# Reading an antibody interface with SchA

The target is the ABM domain of protein SchA from Streptomyces halstedii, and the binder is an antibody Fv. All structures and binding outcomes here are computed; none has been measured.

Target sequence: VRVVLMLDIRDGTQAEVLDAYERMSDRVAAVPGHISDQLCQSLENPTQWLITSEWESAPEFLAWANSEEHLEMVRPLEPYVRGTHSMRYSVL

Starting design: VH: QVQLVQSGAEVKKPGASVKVSCKAFGYTFTLLIYHWVRQAPGQGLEWVGWIKGDDGETNYAQKFQGRVTMTRDTSISTAYMELSRLRSDDTAVYYCARMGELARAMNIWGQGTMVTVSS VL: DIQMTQSPSSVSASVGDRVTIACRASESVGLDLNWYQQRPGKAPQLLIYAISLLQSGVPSRFSGSGSGTDFTLTINSLQPEDFATYYCQQSLSDPWTFGGGTKLEIK

Here is the predicted structure of the unmutated complex.
């Protein structure tokens, strides 16, 4: 499964977002079924960011997504996020 | 302790409006989606809509479009649902519930707010 | 809109029994099928999500199964606290829709 999380990020917080992402990514790497993730910033609009991740299975991703641990892991990003939207894909 | 605490019961006349609040405790507010679900006496559950904590984006069930407004105040971690032009068949318990952006289930529910519409 | 149909609408059972509740969606909902438990006078609580995953704190006597449009909640060895109303719910597309509920009563 590939998950795409689109983020609208507060202006002028790039360094803070990178620091928060690194802390979150270190913790998420230990979650069962997690394969990889990547943080991207739009070349066209610097407030538009993207986290893409890959997981072994949809049930493993959904178990994490529905957990309180997920909310704890993503809390460092909260001050910098103005909006989110996500999509889920099967890997063919 | 993670919980959602709703405002108290309301009694309204037909044609009035009601605004129900849902205060979140023990977690982040802005990274979550807040759903509203109602239940008429002796009946099943009916989805009203959702509001995003971060940007305030909403989506309402067509049945409520034009009568419902959902808002939130991030400074006090509170979501609101206002229903206008009340009718007797709007009598129900109104629940708020939350989920994470990546989740697809409402995992924490408020205690419910009884709204009674009587002439 | 995706319609959710539950059966039976009620069931009488004894402590220790096995109970099966069916849910049918009018079109495929993928993995976005949830079950909620509502005890009398209480708010609903998430029981099962993603068809078969138990919410934290839910006993293993509960299980969910199915795919596509046909889903089942099974309760093995009923306990007194399991007498409640159960709702299936799809979360694939707005509007989110619930089944009509199944009331589980003590015999």
């Amino acid at each position: 499964v590939r998950v795409v999380l689109m983020l609208d990020i507060r202006d002028g917080t790039q360094a803070e977002v990178l620091d928060a992402y690194e802390r979150m990514s270190d913790r998420v790497a230990a979650v069962p079924g997690h394969i990889s993730d990547q943080l991207c910033q739009s070349l066209e609009n610097p407030t538009q960011w993207l986290i893409t991740s890959e997981w072994e299975s949809a049930p493993e991703f959904l178990a994490w997504a529905n957990s309180e641990e997920h909310l704890e892991m993503v809390r460092p990003l909260e001050p910098y996020v103005r909006g989110t939207h996500s999509m889920r894909y099967s890997v063919l | 302790q993670v919980q959602l605490v709703q405002s108290g019961a309301e009694v309204k006349k037909p044609g009035a409006s009601v605004k129900v609040s849902c205060k979140a405790f023990g977690y982040t507010f802005t990274l979550l989606i807040y759903h509203w679900v109602r239940q008429a006496p002796g009946q099943g559950l009916e989805w009203v809509g959702w509001i995003k904590g971060d940007d305030g984006e909403t989506n309402y069930a067509q049945k409520f479009q034009g009568r419902v407004t959902m808002t939130r105040d991030t400074s006090i971690s509170t979501a609101y649902m206002e229903l206008s032009r009340l009718r007797s068949d709007d009598t129900a318990v109104y629940y708020c519930a939350r989920m994470g952006e990546l989740a697809r289930a409402m995992n924490i529910w408020g205690q419910g707010t009884m709204v009674t519409v009587s002439s | 809109d995706i319609q959710m149909t539950q059966s039976p609408s009620s069931v009488s059972a004894s402590v220790g029994d096995r109970v099966t509740i069916a849910c049918r969606a009018s079109e495929s909902v993928g993995l976005d099928l949830n079950w909620y438990q509502q005890r009398p006078g209480k708010a609903p609580q998430l029981l099962i999500y993603a068809i078969s995953l138990l919410q934290s704190g839910v006993p293993s006597r509960f299980s969910g199964s199915g795919s596509g449009t046909d889903f089942t909640l099974t309760i093995n060895s009923l306990q007194p606290e399991d007498f409640a109303t159960y709702y299936c719910q799809q979360s694939l597309s707005d509007p989110w829709t619930f089944g009509g509920g199944t009331k589980l009563e003590i015999k």

Binder residues carry HC or LC, for heavy or light chain, and unprefixed residues belong to the target. Numbering runs sequentially along each chain.

At the start, CDR-H1 lies against the helical stretch from Leu71 to Glu78, and CDR-H2 meets the strand at Arg82 to Thr84. CDR-H3 spans both surfaces: HC Glu101 hydrogen-bonds to Ser86, HC Leu102 rests against Phe61 and His70, and HC Arg98 forms a salt bridge with Glu68. The light chain touches Pro59, Ala63 and Asn66, and LC Asp32 pairs with Arg88.

## The heavy-chain loops across helix and strand

Problem: What does HC Leu31Glu + HC Arg98His + HC Leu102Trp do to the starting design?

Solution: Predicted affinity falls sharply. The swaps replace a leucine beside Glu78 and Val81, the salt-bridge partner of Glu68, and the leucine against Phe61. The variant cannot be placed reliably, so charge repulsion and crowding are only possible explanations.

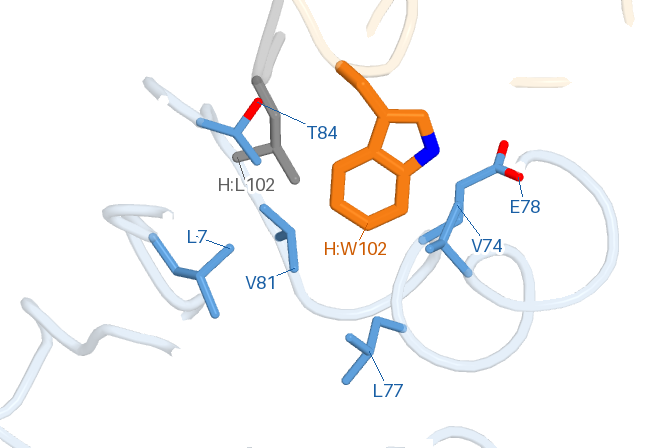
HC Leu102Trp near Val74, Leu77 and Val81, with the old binder overlaid on the new pose, the old side chain gray, the new orange and target residues blue. Dashes in these pictures mark polar contacts in a single prediction; the text follows the consensus of the predictions, so the two can differ.

Problem: How does HC Leu102Pro fare alone?

Solution: Predicted affinity is about level, and the start remains the running best. Proline keeps Phe61 and exchanges His70 for Ala65, apparently an even trade.

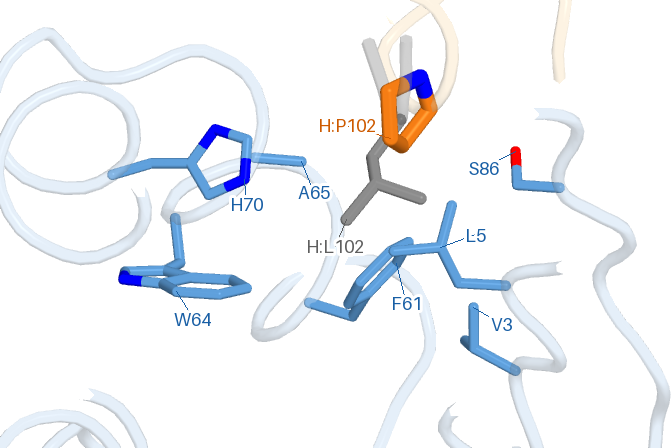
HC Leu102Pro beside Phe61, Ala65 and His70.

Problem: What about HC Asp54Asn + HC Gly100His?

Solution: The predicted effect is neutral, and neither swap is kept. Asparagine retains a hydrogen bond to Thr84 but loses the one to its backbone. Histidine bonds to His70, where glycine had no steady partner.

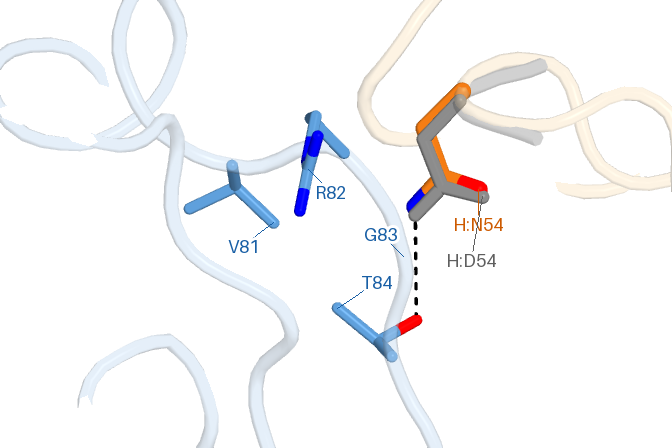
HC Asp54Asn beside Arg82, Gly83 and Thr84.

Problem: Does HC Arg104Tyr help or hurt?

Solution: It is expected to hurt. Tyrosine removes a positive charge beside Arg88, still leans on that residue and adds a hydrogen bond to Ser86. These local contacts do not explain the decline, though others with Arg75, Val81 and Arg82 disappear.

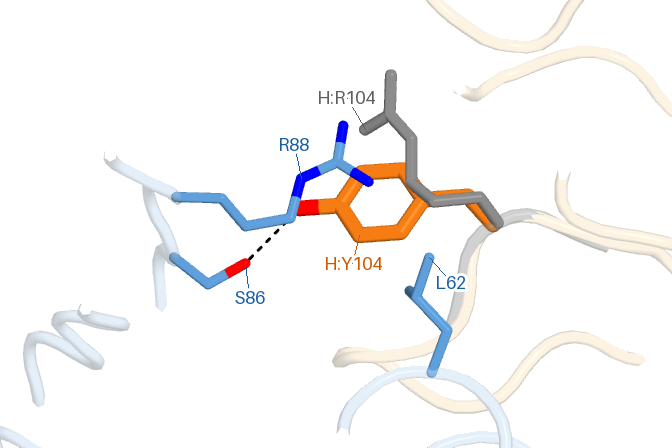
HC Arg104Tyr with Leu62, Ser86 and Arg88.

Problem: What follows from HC Thr28Gly + HC Gly100His?

Solution: Predicted affinity rises slightly, making this the running best. HC Gly28 gives up threonine's contacts with Arg75 and Glu78, while neighbouring HC Tyr27 settles against Leu71 and Arg75. HC His100 also reaches Leu71. Covering that hydrophobic side chain may help, but neither swap can be credited alone.

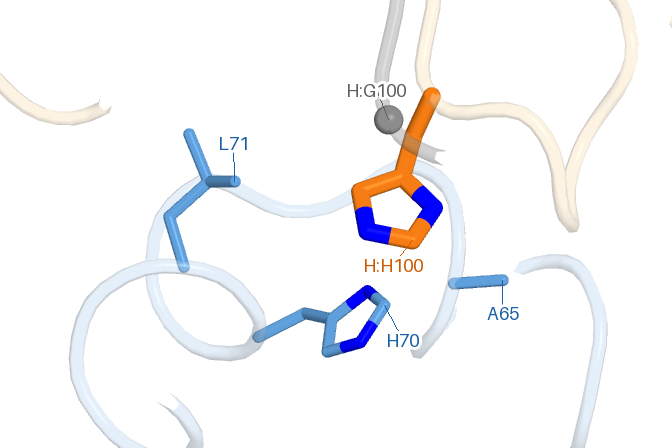
HC Gly100His near Ala65, His70 and Leu71.

## Around the helix from Pro59 to Asn66

Problem: Which way does HC Asp54Glu + HC Ala103Gln move the running best?

Solution: The predicted effect is strongly negative. Glutamate bonds to Thr84, which aspartate only grazes in the running best. Glutamine keeps alanine's contacts with Ala65 and Asn66 and adds a bond to the Ala65 backbone. The contacts leave the loss unexplained, although longer side chains may cost more to hold in place.

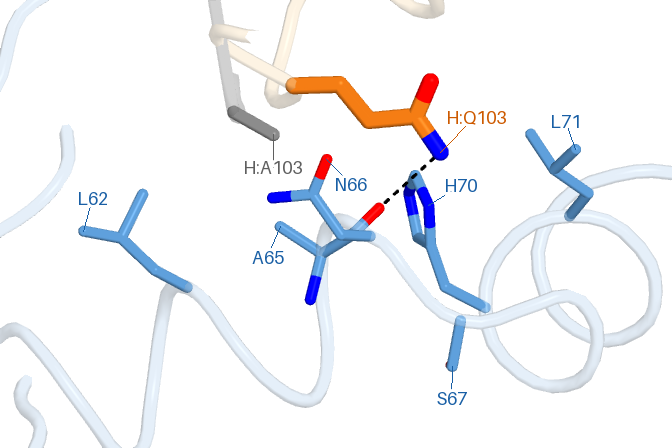
HC Ala103Gln beside Ala65 and Asn66.

Problem: And HC Asp54Asn + HC His100Tyr + HC Ala103Ser?

Solution: Predicted binding hardly changes, so the running best stays. Tyrosine keeps Leu71 and bonds to Glu68 and the Ser67 backbone, serine bonds to Asn66, and asparagine to the Arg82 backbone. New hydrogen bonds may only repay the cost of displacing water.

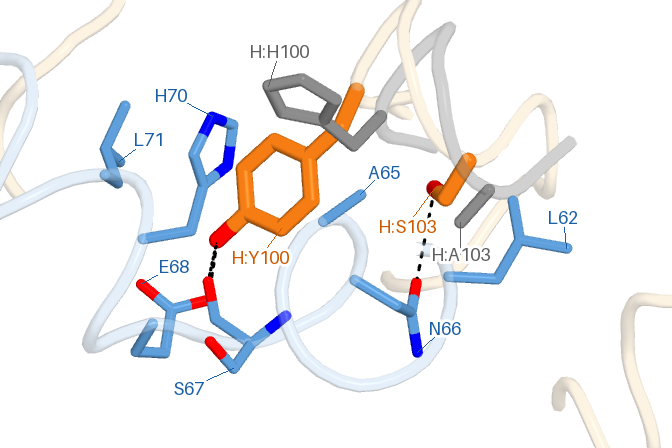
HC His100Tyr + HC Ala103Ser near Asn66, Ser67, Glu68 and Leu71.

Problem: What does LC Leu53Tyr do in CDR-L2?

Solution: This variant is predicted to bind far worse. Both side chains rest on Pro59, so the contacts offer no clear reason. Perhaps the larger, rigid ring fits this helix less comfortably.

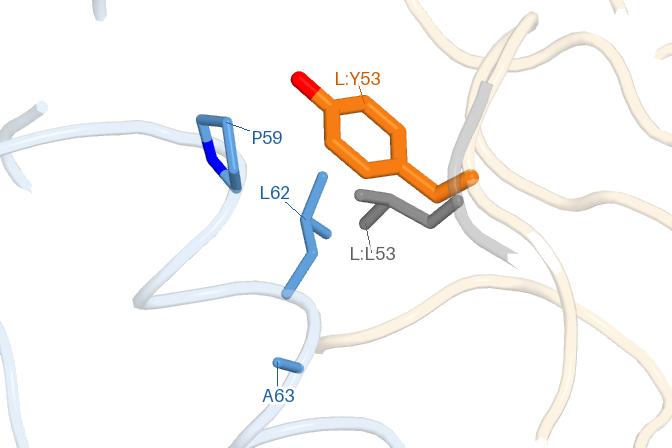
LC Leu53Tyr beside Pro59, Leu62 and Ala63.

## The Val74 patch and the adjoining strand

Problem: How does the target receive HC Leu31Phe in CDR-H1?

Solution: The predicted effect is slightly positive, and the swap is carried forward. Leucine touches Leu71 and Glu78, whereas phenylalanine reaches Val74, Leu77, Glu78 and Thr84. Its ring probably covers more nonpolar surface between helix and strand.

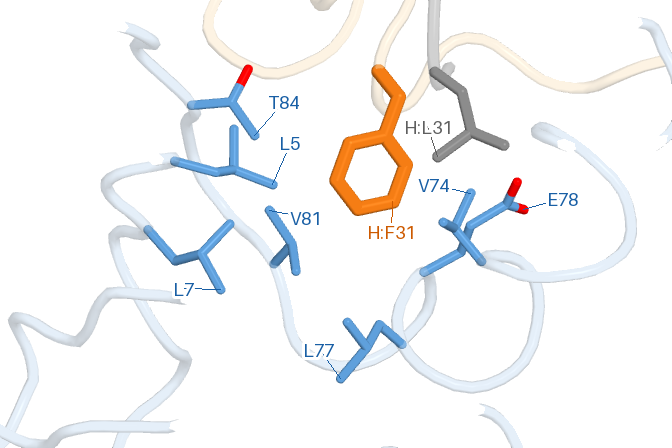
HC Leu31Phe among Val74, Leu77, Glu78 and Thr84.

Problem: What happens with HC Asp54Asn by itself?

Solution: Predicted affinity rises, giving a new running best. Asparagine keeps Gly83 and the Thr84 hydrogen bond and adds Arg82, while HC Phe31 gains Val81. A neutral amide may be easier to bury here than a carboxylate. Earlier variants containing this swap come out level, so its benefit may depend on the accompanying residues.

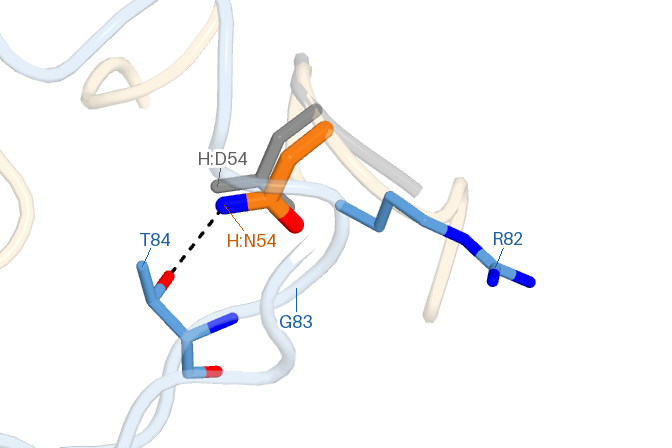
HC Asp54Asn against Arg82, Gly83 and Thr84.

Problem: Where does HC Asp55Ser + HC Leu102Pro + LC Leu31Ile lead?

Solution: The variant is predicted to bind better and becomes the running best. HC Ser55 trades contact with Gly83 for a backbone-to-backbone bond with Arg82. HC Pro102 leaves Leu5 and His70, keeps Phe61, and gains Ala65 and a backbone bond to Arg88. LC Ile31 largely withdraws from Ala58, Pro59 and Leu62. The credit cannot be divided, and proline alone is neutral in the starting design.

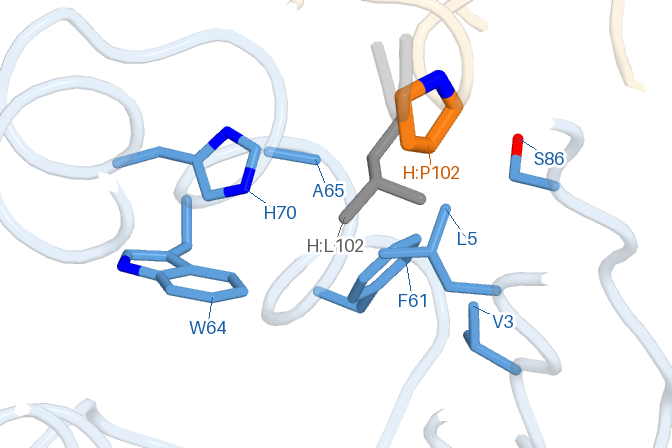
HC Leu102Pro among Leu5, Phe61, Ala65 and His70.

## The strand edge and the facing helices

Problem: What would you expect of HC Lys52Leu + HC Glu101Ser + HC Pro102Ser?

Solution: Predicted affinity falls steeply. Leucine cannot reproduce lysine's bond to the Thr84 backbone, HC Ser101 loses glutamate's bonds to Thr84 and Ser86, and HC Ser102 retains only Phe61. Together they probably loosen the polar grip on the strand.

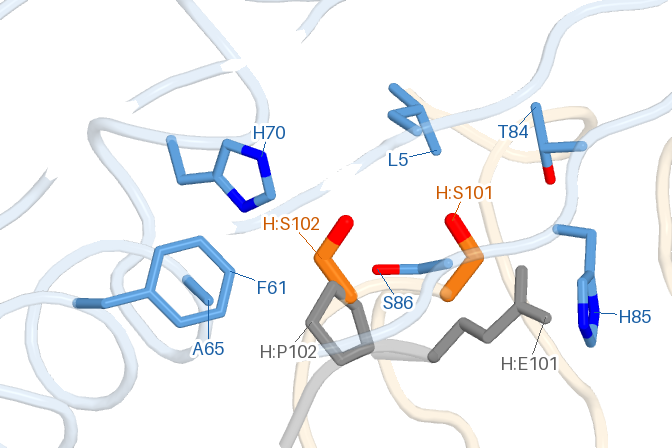
HC Glu101Ser + HC Pro102Ser near Phe61, Thr84 and Ser86.

Problem: How does HC Thr30Leu + HC Phe31Leu + HC His100Arg compare?

Solution: The combination is expected to hurt. HC Leu30 bonds to Glu78 only through its backbone, and HC Leu31 lets go of Leu77 and Val81. HC Arg100 bonds to Ser67 and His70 instead of Ala65. Thinner coverage of the hydrophobic patch may contribute.

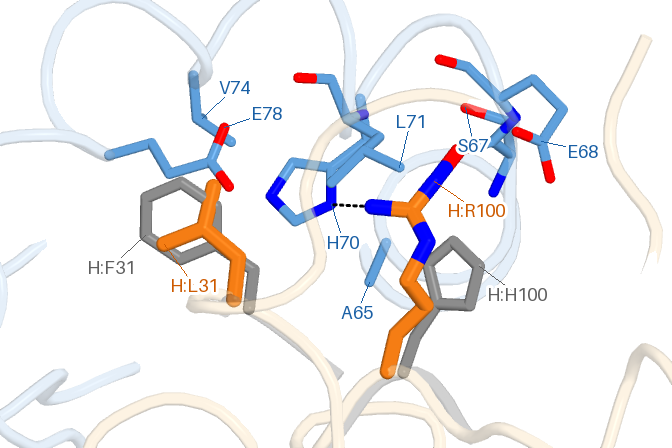
HC Phe31Leu + HC His100Arg near His70, Leu71, Val74 and Glu78.

Problem: What of HC Gly28Asn + HC Phe31Val + HC Asn54Glu?

Solution: The predicted effect is negative. HC Asn28 gains a bond to Glu78, but valine loses the ring's contacts with Val74, Leu77 and Val81. HC Glu54 gives up Arg82, and HC Lys52 loses its Thr84 bond. Either region could be responsible.

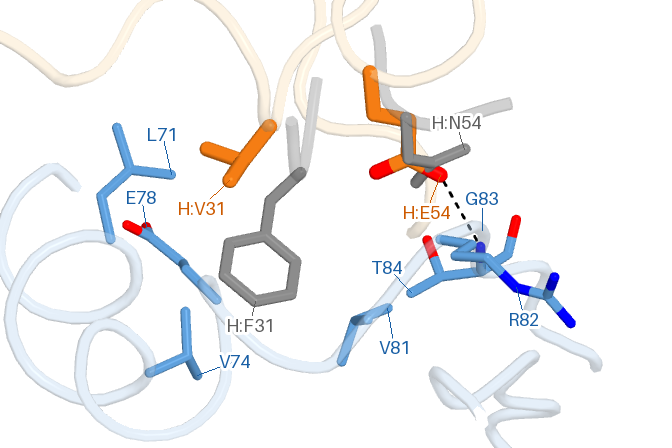
HC Phe31Val + HC Asn54Glu near Val74, Glu78, Arg82 and Thr84.

Problem: What results from HC Ser55Trp + HC Glu101Lys + LC Gln55Tyr?

Solution: This variant is predicted to bind much worse. Tryptophan reaches Arg10, but lysine, reversing glutamate's charge, holds Thr84 while losing His85 and Ser86. Tyrosine touches Asn66 without glutamine's hydrogen bond. The lost polar contacts plausibly outweigh the added packing.

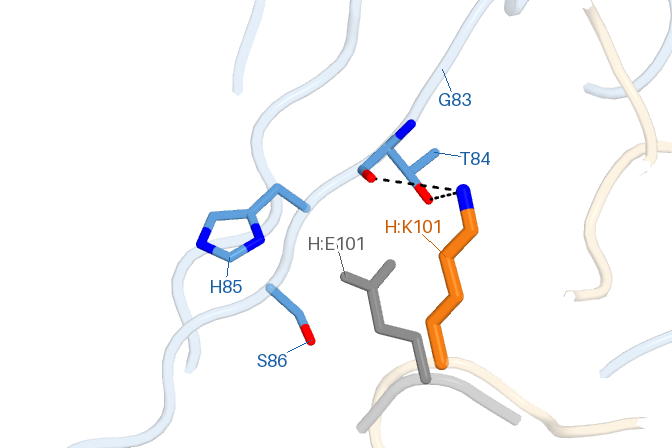
HC Glu101Lys beside Thr84, His85 and Ser86.

Problem: Is HC Ser55Glu a gain or a loss?

Solution: Predicted affinity falls. Glutamate forms a salt bridge with Arg10, but serine's backbone bond to Arg82 goes, and HC Asn54 loses Gly83 and Thr84. The bridge may come at the expense of the loop's fit along the strand.

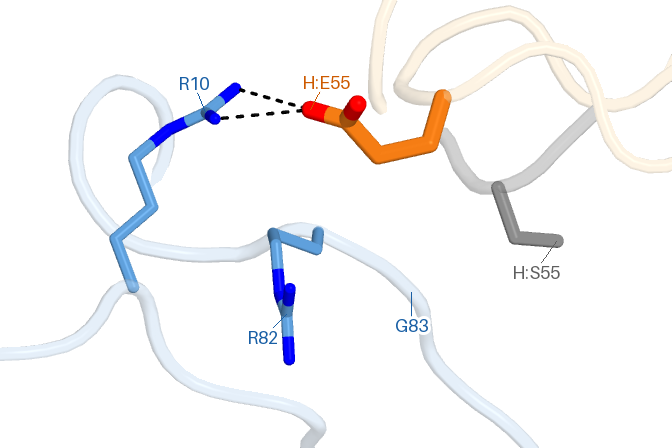
HC Ser55Glu with Arg10, Arg82 and Gly83.

## The whole interface

The overall best carries HC Thr28Gly + HC Leu31Phe + HC Asp54Asn + HC Asp55Ser + HC Gly100His + HC Leu102Pro + LC Leu31Ile. It is predicted to bind far better than the start.

Final design: VH: QVQLVQSGAEVKKPGASVKVSCKAFGYGFTFLIYHWVRQAPGQGLEWVGWIKGNSGETNYAQKFQGRVTMTRDTSISTAYMELSRLRSDDTAVYYCARMHEPARAMNIWGQGTMVTVSS VL: DIQMTQSPSSVSASVGDRVTIACRASESVGIDLNWYQQRPGKAPQLLIYAISLLQSGVPSRFSGSGSGTDFTLTINSLQPEDFATYYCQQSLSDPWTFGGGTKLEIK

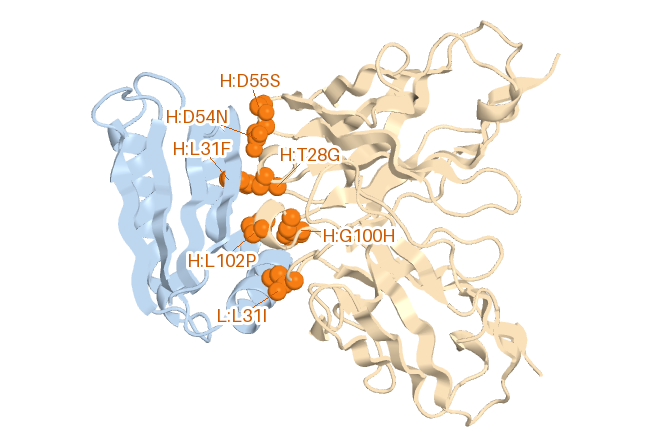
The final complex, with the target pale blue, the binder pale orange and side chains that differ from the start as orange spheres.

Along the strand from Arg82 to Ser86, the predictions favor hydrogen-bonding partners: HC Lys52, neutral HC Asn54, small HC Ser55 and HC Glu101. Over Val74, Leu77 and Val81 they favor the aromatic ring of HC Phe31. The best design also sets HC His100 against Leu71 and pairs HC Arg98 with Glu68, while either leucine or proline suits HC position 102 beside Phe61.

The predictions disfavor tyrosine in place of LC Leu53 or HC Arg104, and glutamate in place of HC Ser55. Combined swaps also warn, less directly, against replacing HC Glu101, shrinking HC Phe31 or putting glutamate at HC position 54. They favor preserving the fit along the strand over simply adding a hydrogen bond or salt bridge.